User: How can a small binder grip a site made of a strand edge, flanking loops, and exposed methionine and aromatic side chains? My target is a metallophosphoesterase, possibly one domain of it: MIKIKIMVLGDVHGQTQWLKNVIKKAHRMGVDRILQVGDFGIWTHEAEGHRFLDAVNEELRRVGMKLYFVGGNHENWDHLNWWEKNNAKSSRGHTYVRSHILYTGRVHRWVWGEKGSEKVFQAVGGAVSVDKRTRTVGKTLWLDEEIPERVVYGLEKANRQCDYLFTHDAPSCVPLSNLKPDLDSARHRGYMDRIGRATRPNLWFHGHYHKYMEYSFMHQQGYAFVYGIDRDFQFYSYVILDTETDNVETATGKVIEHGN

My starting minibinder is: MLYALPMPEFKSKKERDLFFKVRKAAQEAMETGDERYVKKARELYEYLKKNAEKEGVSEKILKKLEEIAEEAENPELRRKYRKLYRLYSRR

Computed backbone of the complex, before any changes:
Amino acid sequence: MIKIKIMVLGDVHGQTQWLKNVIKKAHRMGVDRILQVGDFGIWTHEAEGHRFLDAVNEELRRVGMKLYFVGGNHENWDHLNWWEKNNAKSSRGHTYVRSHILYTGRVHRWVWGEKGSEKVFQAVGGAVSVDKRTRTVGKTLWLDEEIPERVVYGLEKANRQCDYLFTHDAPSCVPLSNLKPDLDSARHRGYMDRIGRATRPNLWFHGHYHKYMEYSFMHQQGYAFVYGIDRDFQFYSYVILDTETDNVETATGKVIEHGN
Amino acid sequence: MLYALPMPEFKSKKERDLFFKVRKAAQEAMETGDERYVKKARELYEYLKKNAEKEGVSEKILKKLEEIAEEAENPELRRKYRKLYRLYSRR
């Protein structure tokens, strides 16, 4: 029996040495692949952005592992969009950025797993930069980082259930106390609510808020157990998903069961 | 608020599943205003309250379930929720 053990990884922010150490740890834990939930480090308008990708790719290649990332805010969305349009695709439709680093696309639904234990994955990239008023469009901010409503509408029209939802931003029910009011961010979390209702996930994983959280999102078929995942250099920067059992192991080794 | 809370600590998956059974009924009541869902949420809570030891439901979780049922029974809260729900769920 071949099971798929996935490290679901939070914000990386282009932290090369930290991520190389995470990859080594994932390999020692028997992780099959990494699914990263945005703010990865797509900074390829600068040479440092390429050095990040090359170094991480080499470590992934050395251990025989692939990393799949969702787009976050603070990514170069011009390059992400260009790669999605022009680069080669894997068998499940992920976009090659390097040989062992793949981009999920803006919105993508795919299946992993052996016959009889297949799971449906949905990724939707994007979030709002709260400091966008201090940034320069095309250099430090890309307007396409925010999910366009047409993507939300498309998911609502498709109305297709998934087992696992991967986003960068969170639904409105995210349990953040003292969250400073920001209308653009609140509207975008409203888009996340619509996506959650349209896709009806069993498990939902996201980043962006730099805090580990366990909470729920109610939808018409029940609820999604939601994992907010912490950032680079944090103990709770990942969880381990067993796609055969739906068990999630937290960074402390605690196992949370979700299957029947 | 009911819908912006961290996941409670559950002693078992069974306790969690039972908790969300009540919460789903309450959510339906809040979204639709249909008194049948209000009654369903109350009936599920009362069953669990009466059978807590047998079903493995802690006092802490019973207290949260009581709050959930009471909120769903409050017509003022249902009205406020439906107003917000219509605002954010339709285009």

Expert: Such a surface offers backbone groups for hydrogen bonding and nonpolar patches to cover, and the binder must reach both without crowding. All structures and outcomes here are computed estimates, not measurements.

User: Binder K13, in helix 1, packs against target E257 and H258 and hydrogen-bonds to the G259 backbone. Binder R91, at the tail, forms a salt bridge with target E149 and lies against like-charged R194. Is K13R+R91L predicted to attach better?

Expert: No, less well, and it has no reliable pose. The broader arginine tip or the lost salt bridge could be responsible.

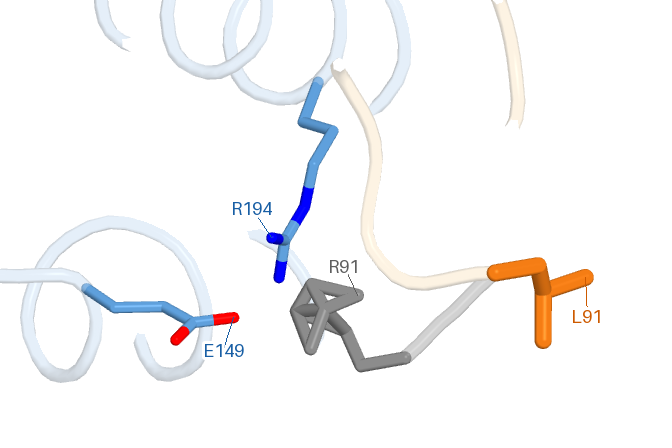
R91L beside target E149 and R194, with the old side chain gray, the new one orange and target residues blue. Only one of the repeated predictions is pictured each time, with dashes for its possible hydrogen bonds; the text counts only contacts that most of the models share.

User: Binder A4, in the opening loop, rests on target C173. How does A4Y fare in the predictions?

Expert: Far worse than the start, with no dependable placement. A tyrosine ring may be too bulky where the two loops approach.

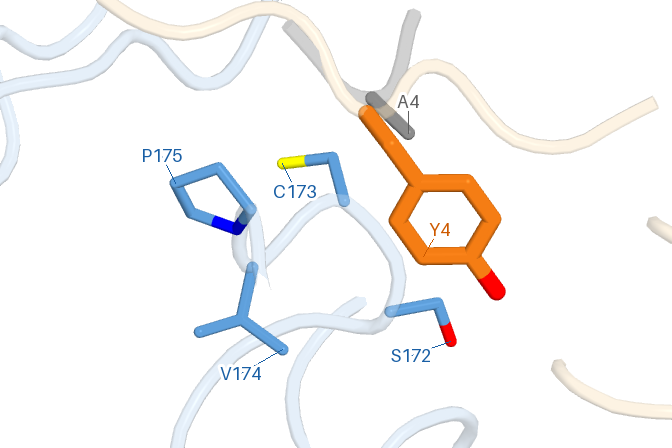
A4Y with target S172, C173, V174 and P175.

User: Is K13M, at the lysine touching target E257, H258 and G259, worth synthesizing for tighter binding?

Expert: No, it is predicted to bind far worse, and its placement is uncertain. Methionine keeps a long chain but lacks the charged amine, suggesting that packing alone is insufficient here.

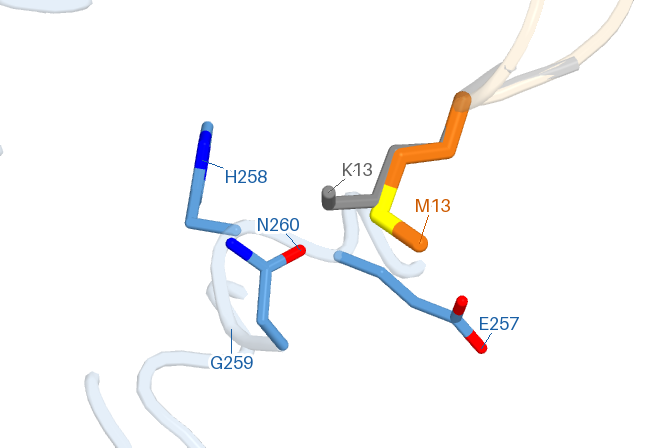
K13M laid onto the earlier pose, with target E257, H258, G259 and N260.

User: Binder K24, in helix 1, hydrogen-bonds to the target Q220 backbone and touches G222. Binder N51, in helix 2, has no steady contact. Should K24Y+N51H attach better?

Expert: No, the prediction is far worse, without a trustworthy pose. A rigid ring might crowd that target turn, though N51H could also contribute.

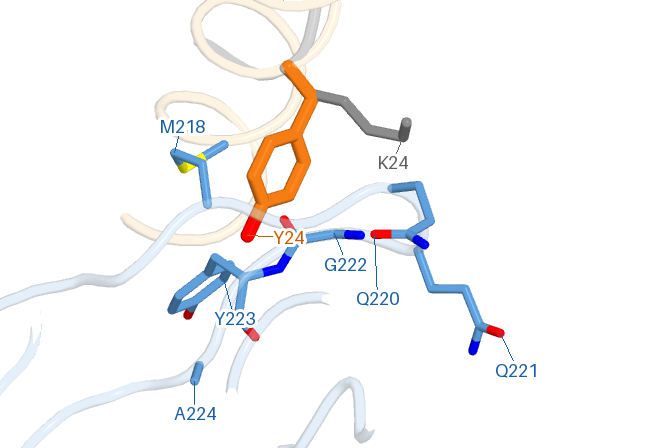
K24Y laid onto the earlier pose, with target M218, Q220, G222 and Y223.

User: Binder L5, in the opening loop, only grazes target P175 and Y215. How does L5V compare?

Expert: It is predicted to fare far worse, with no settled pose. Such light contacts don't explain the drop; perhaps valine's branching near the backbone alters the loop.

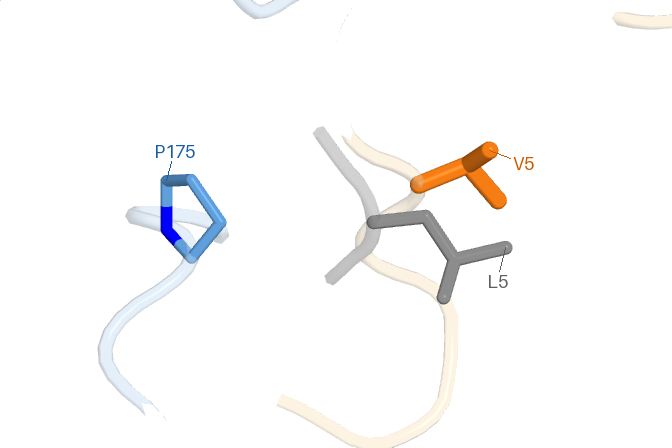
L5V beside target P175.

User: Binder M7 pairs its backbone with target E214 and packs against E214, Y215, S216 and F225. Binder F20, in helix 1, covers target S216, M218 and Y223. Is M7I+F20T worth making?

Expert: No, predicted binding is far weaker and the pose unreliable. Both swaps shorten side chains lying across the target's strands, so either could spoil the fit.

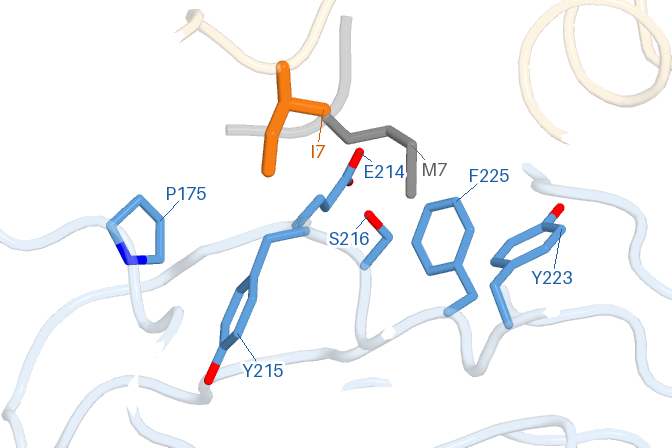
M7I laid onto the earlier pose, with target E214, Y215, S216 and F225.

User: Binder Y3 brushes target C173, and A4 packs against it. Is Y3H+A4G expected to attach better?

Expert: Yes, it is predicted to attach better and becomes the current lead. H3 has no steady contact, while G4 makes a backbone-to-backbone hydrogen bond with C173. Losing the methyl group plausibly lets the chains approach, although the two swaps share the credit.

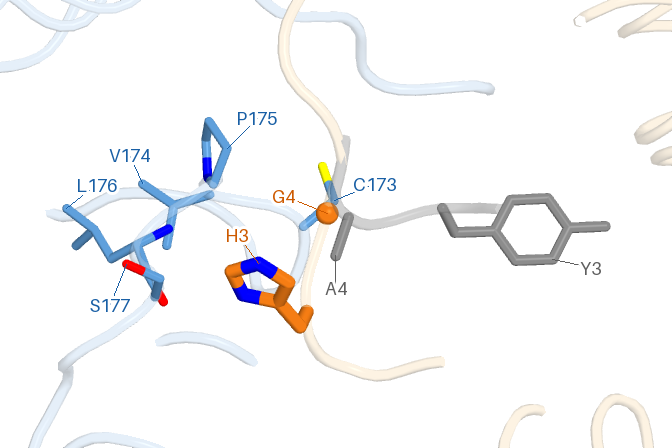
A4G and Y3H with target C173, V174, P175 and L176.

User: Binder F20 covers target S216, M218 and Y223, and binder Y88, in helix 4, skims target R194 and R197. How does F20L+Y88F fare against the current lead?

Expert: Far worse in the prediction, with no credible placement. Leucine may not replace the ring's broad, flat surface, but Y88F cannot be ruled out.

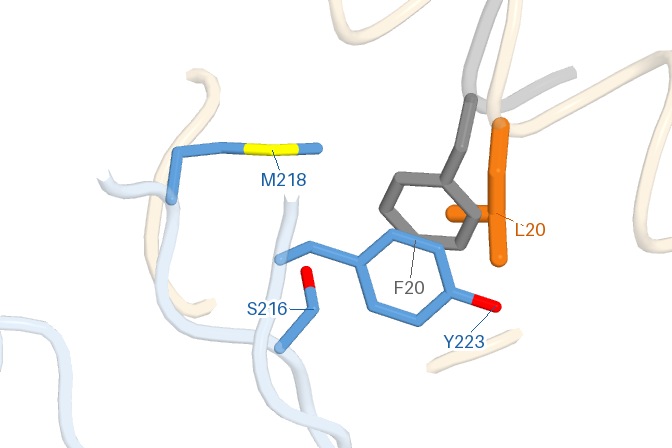
F20L with target S216, M218 and Y223.

User: Binder R16, in helix 1, hydrogen-bonds to target Y223 and the E257 backbone while lying against F225. Is R16Q worth synthesizing?

Expert: No, it is expected to bind far worse, and no clear pose emerges. Shorter, neutral glutamine probably cannot bridge those partners as arginine's flat, multi-donor tip does.

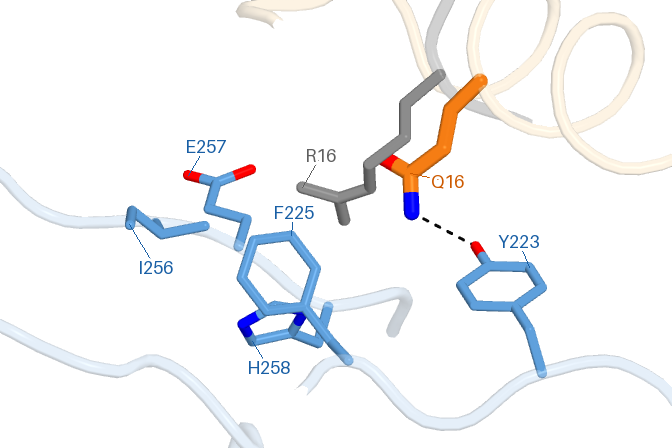
R16Q with target Y223, F225 and E257.

User: What about M7I alone, at the methionine spanning target E214, Y215, S216 and F225? Should it attach better?

Expert: No, predicted attachment is far poorer, with an uncertain pose. This swap therefore suffices to do harm. Methionine's flexible, unbranched chain seems to follow the strand surface better than stubby isoleucine.

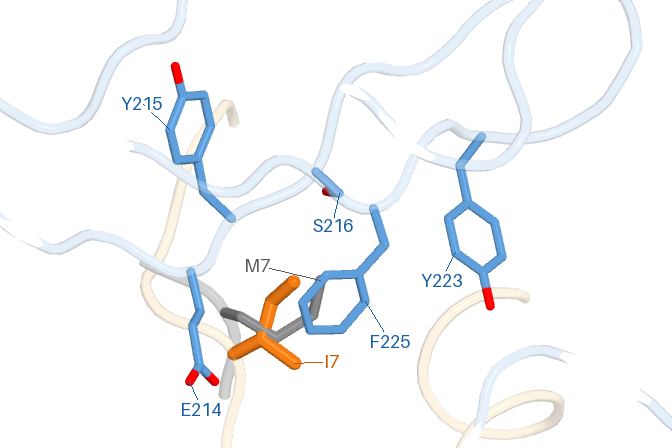
M7I with target E214, Y215, S216 and F225.

User: Binder K13 touches target E257, H258 and G259, while R16 links Y223, F225 and E257. How does K13Y+R16K fare?

Expert: It is predicted to fare far worse, with no dependable pose. Tyrosine removes one charge, and lysine keeps the other but loses arginine's hydrogen-bond geometry. Either could matter.

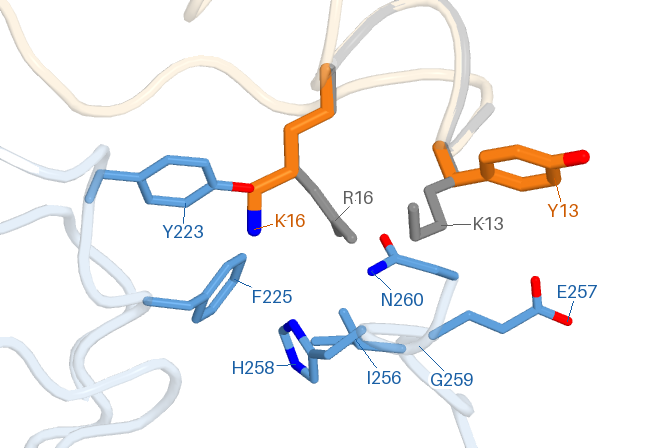
R16K and K13Y laid onto the earlier pose, with target Y223, F225, E257, H258 and G259.

User: Binder Q27, in helix 1, rests on target M218. Is Q27L worth making?

Expert: No, it is predicted to bind worse. L27 still meets M218; elsewhere, binder K13 gains packing against target G259 and binder Y85 loses it against R197. These shifts don't clearly explain the result, but greasiness alone appears insufficient here.

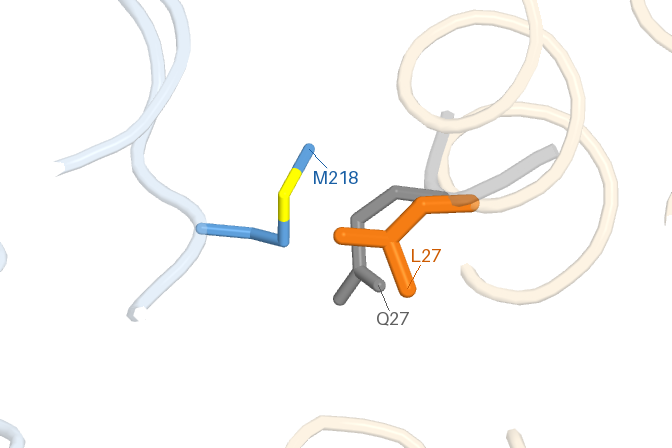
Q27L beside target M218.

User: Binder R23, in helix 1, hydrogen-bonds to target S216 and lies against M218. Is R23S expected to attach better?

Expert: No, the computed result is far worse, with no firm placement. Serine is probably too short to preserve either interaction.

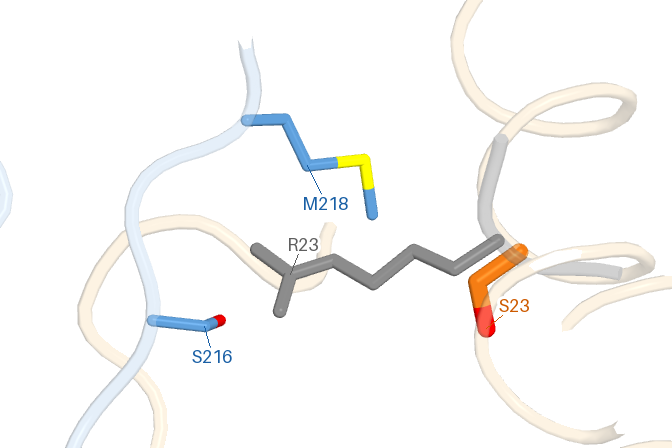
R23S with target S216 and M218.

User: In the current lead, binder K24 only brushes the target loop from M218 to G222. Binder Y85, in helix 4, packs against target R197. How does K24S+Y85K fare?

Expert: It is predicted to fare better and becomes the current lead, retaining Y3H+A4G. S24 grazes M218 and G222, and K85 has no steady contact. No new bond explains the gain. A smaller residue may suit the turn, but neither swap is isolated.

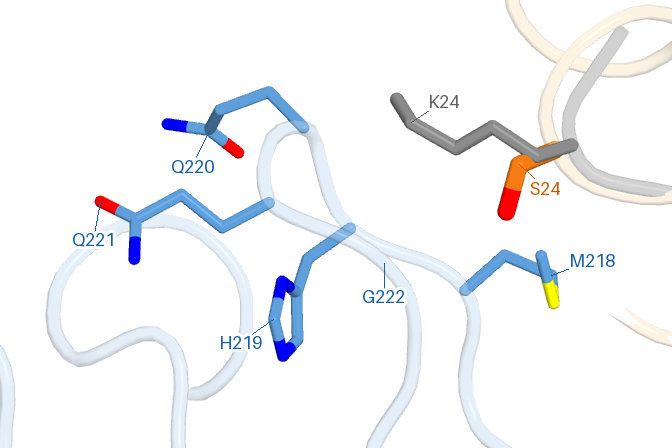
K24S with target M218, H219, Q220 and G222.

User: Binder G4 now lightly touches target C173, V174 and P175. Binder R90, in the tail, contacts target E149 near like-charged R194. Is G4Y+R90K worth synthesizing?

Expert: No, predicted binding is far worse and the pose doubtful. This agrees with A4Y in suggesting little room at position 4, although R90K may contribute.

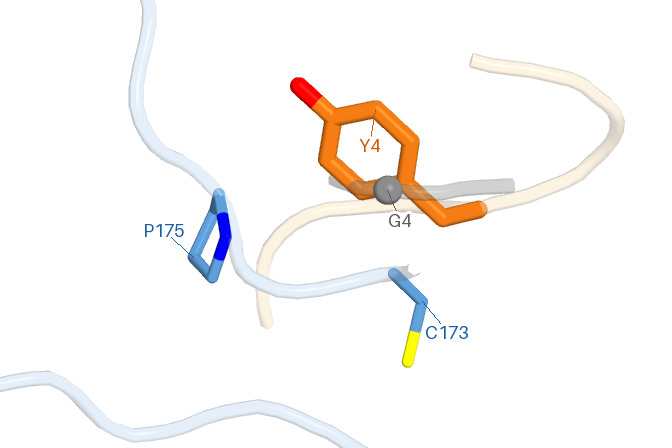
G4Y with target C173 and P175.

User: Binder Q27 still rests on target M218. Should Q27W attach better?

Expert: Yes, it is predicted to attach better and becomes the current lead. W27 keeps M218 and also packs against target H219 and Q220. Its broad ring likely covers loop surface that glutamine and leucine miss.

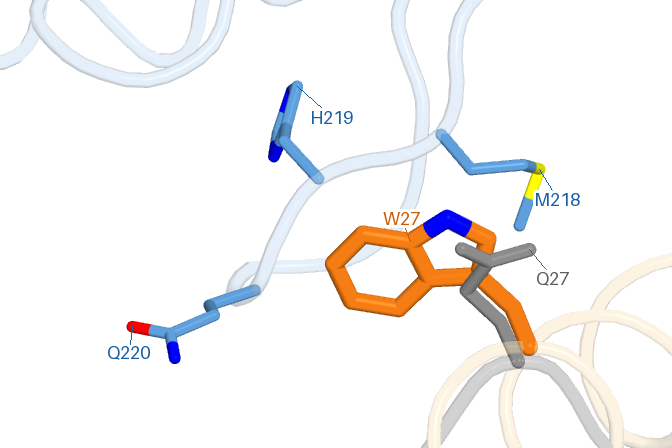
Q27W with target M218, H219 and Q220.

User: Which design is best overall?

Expert: The one carrying Y3H+A4G+K24S+Q27W+Y85K, which is predicted to bind far better than the start and has a well-defined modelled interface: MLHGLPMPEFKSKKERDLFFKVRSAAWEAMETGDERYVKKARELYEYLKKNAEKEGVSEKILKKLEEIAEEAENPELRRKYRKLKRLYSRR

In this complex, binder H3 also hydrogen-bonds to the target L176 backbone, and K13 to N260. Binder K85 sits near like-charged target R197, so its own value is uncertain.

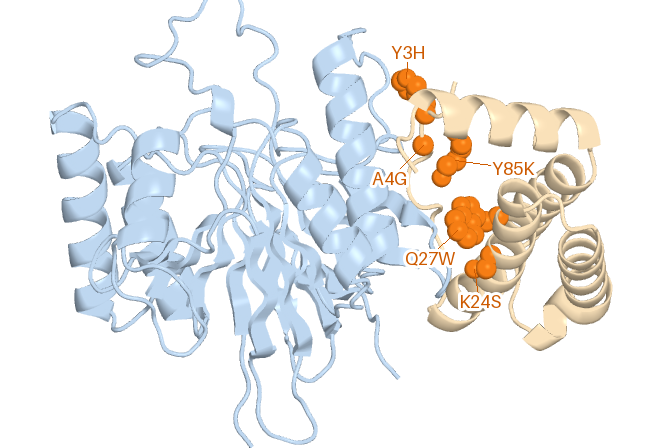
The final complex, with the target pale blue, the binder pale orange and side chains that differ from the start as orange spheres.

User: What does this target want from a binder?

Expert: The predictions favor an opening loop that lies close against the target. That means a tiny residue at binder position 4 for backbone pairing with C173, leucine at 5, P6 against P175, and flexible M7 along E214 to S216. Tyrosine at 4 and branching near the backbone at 5 or 7 are disfavored.

Helix 1 carries the rest. The predictions favor K13 against the target's terminal loop, R16 bridging Y223, F225 and E257, and R23 reaching S216 and M218. Neutral or shorter replacements look best avoided at these positions. F20 appears worth keeping aromatic, and position 24 may prefer serine to a bulky ring, though both inferences rest on paired swaps. At position 27, the predictions favor a broad tryptophan across M218, H219 and Q220 over a compact leucine.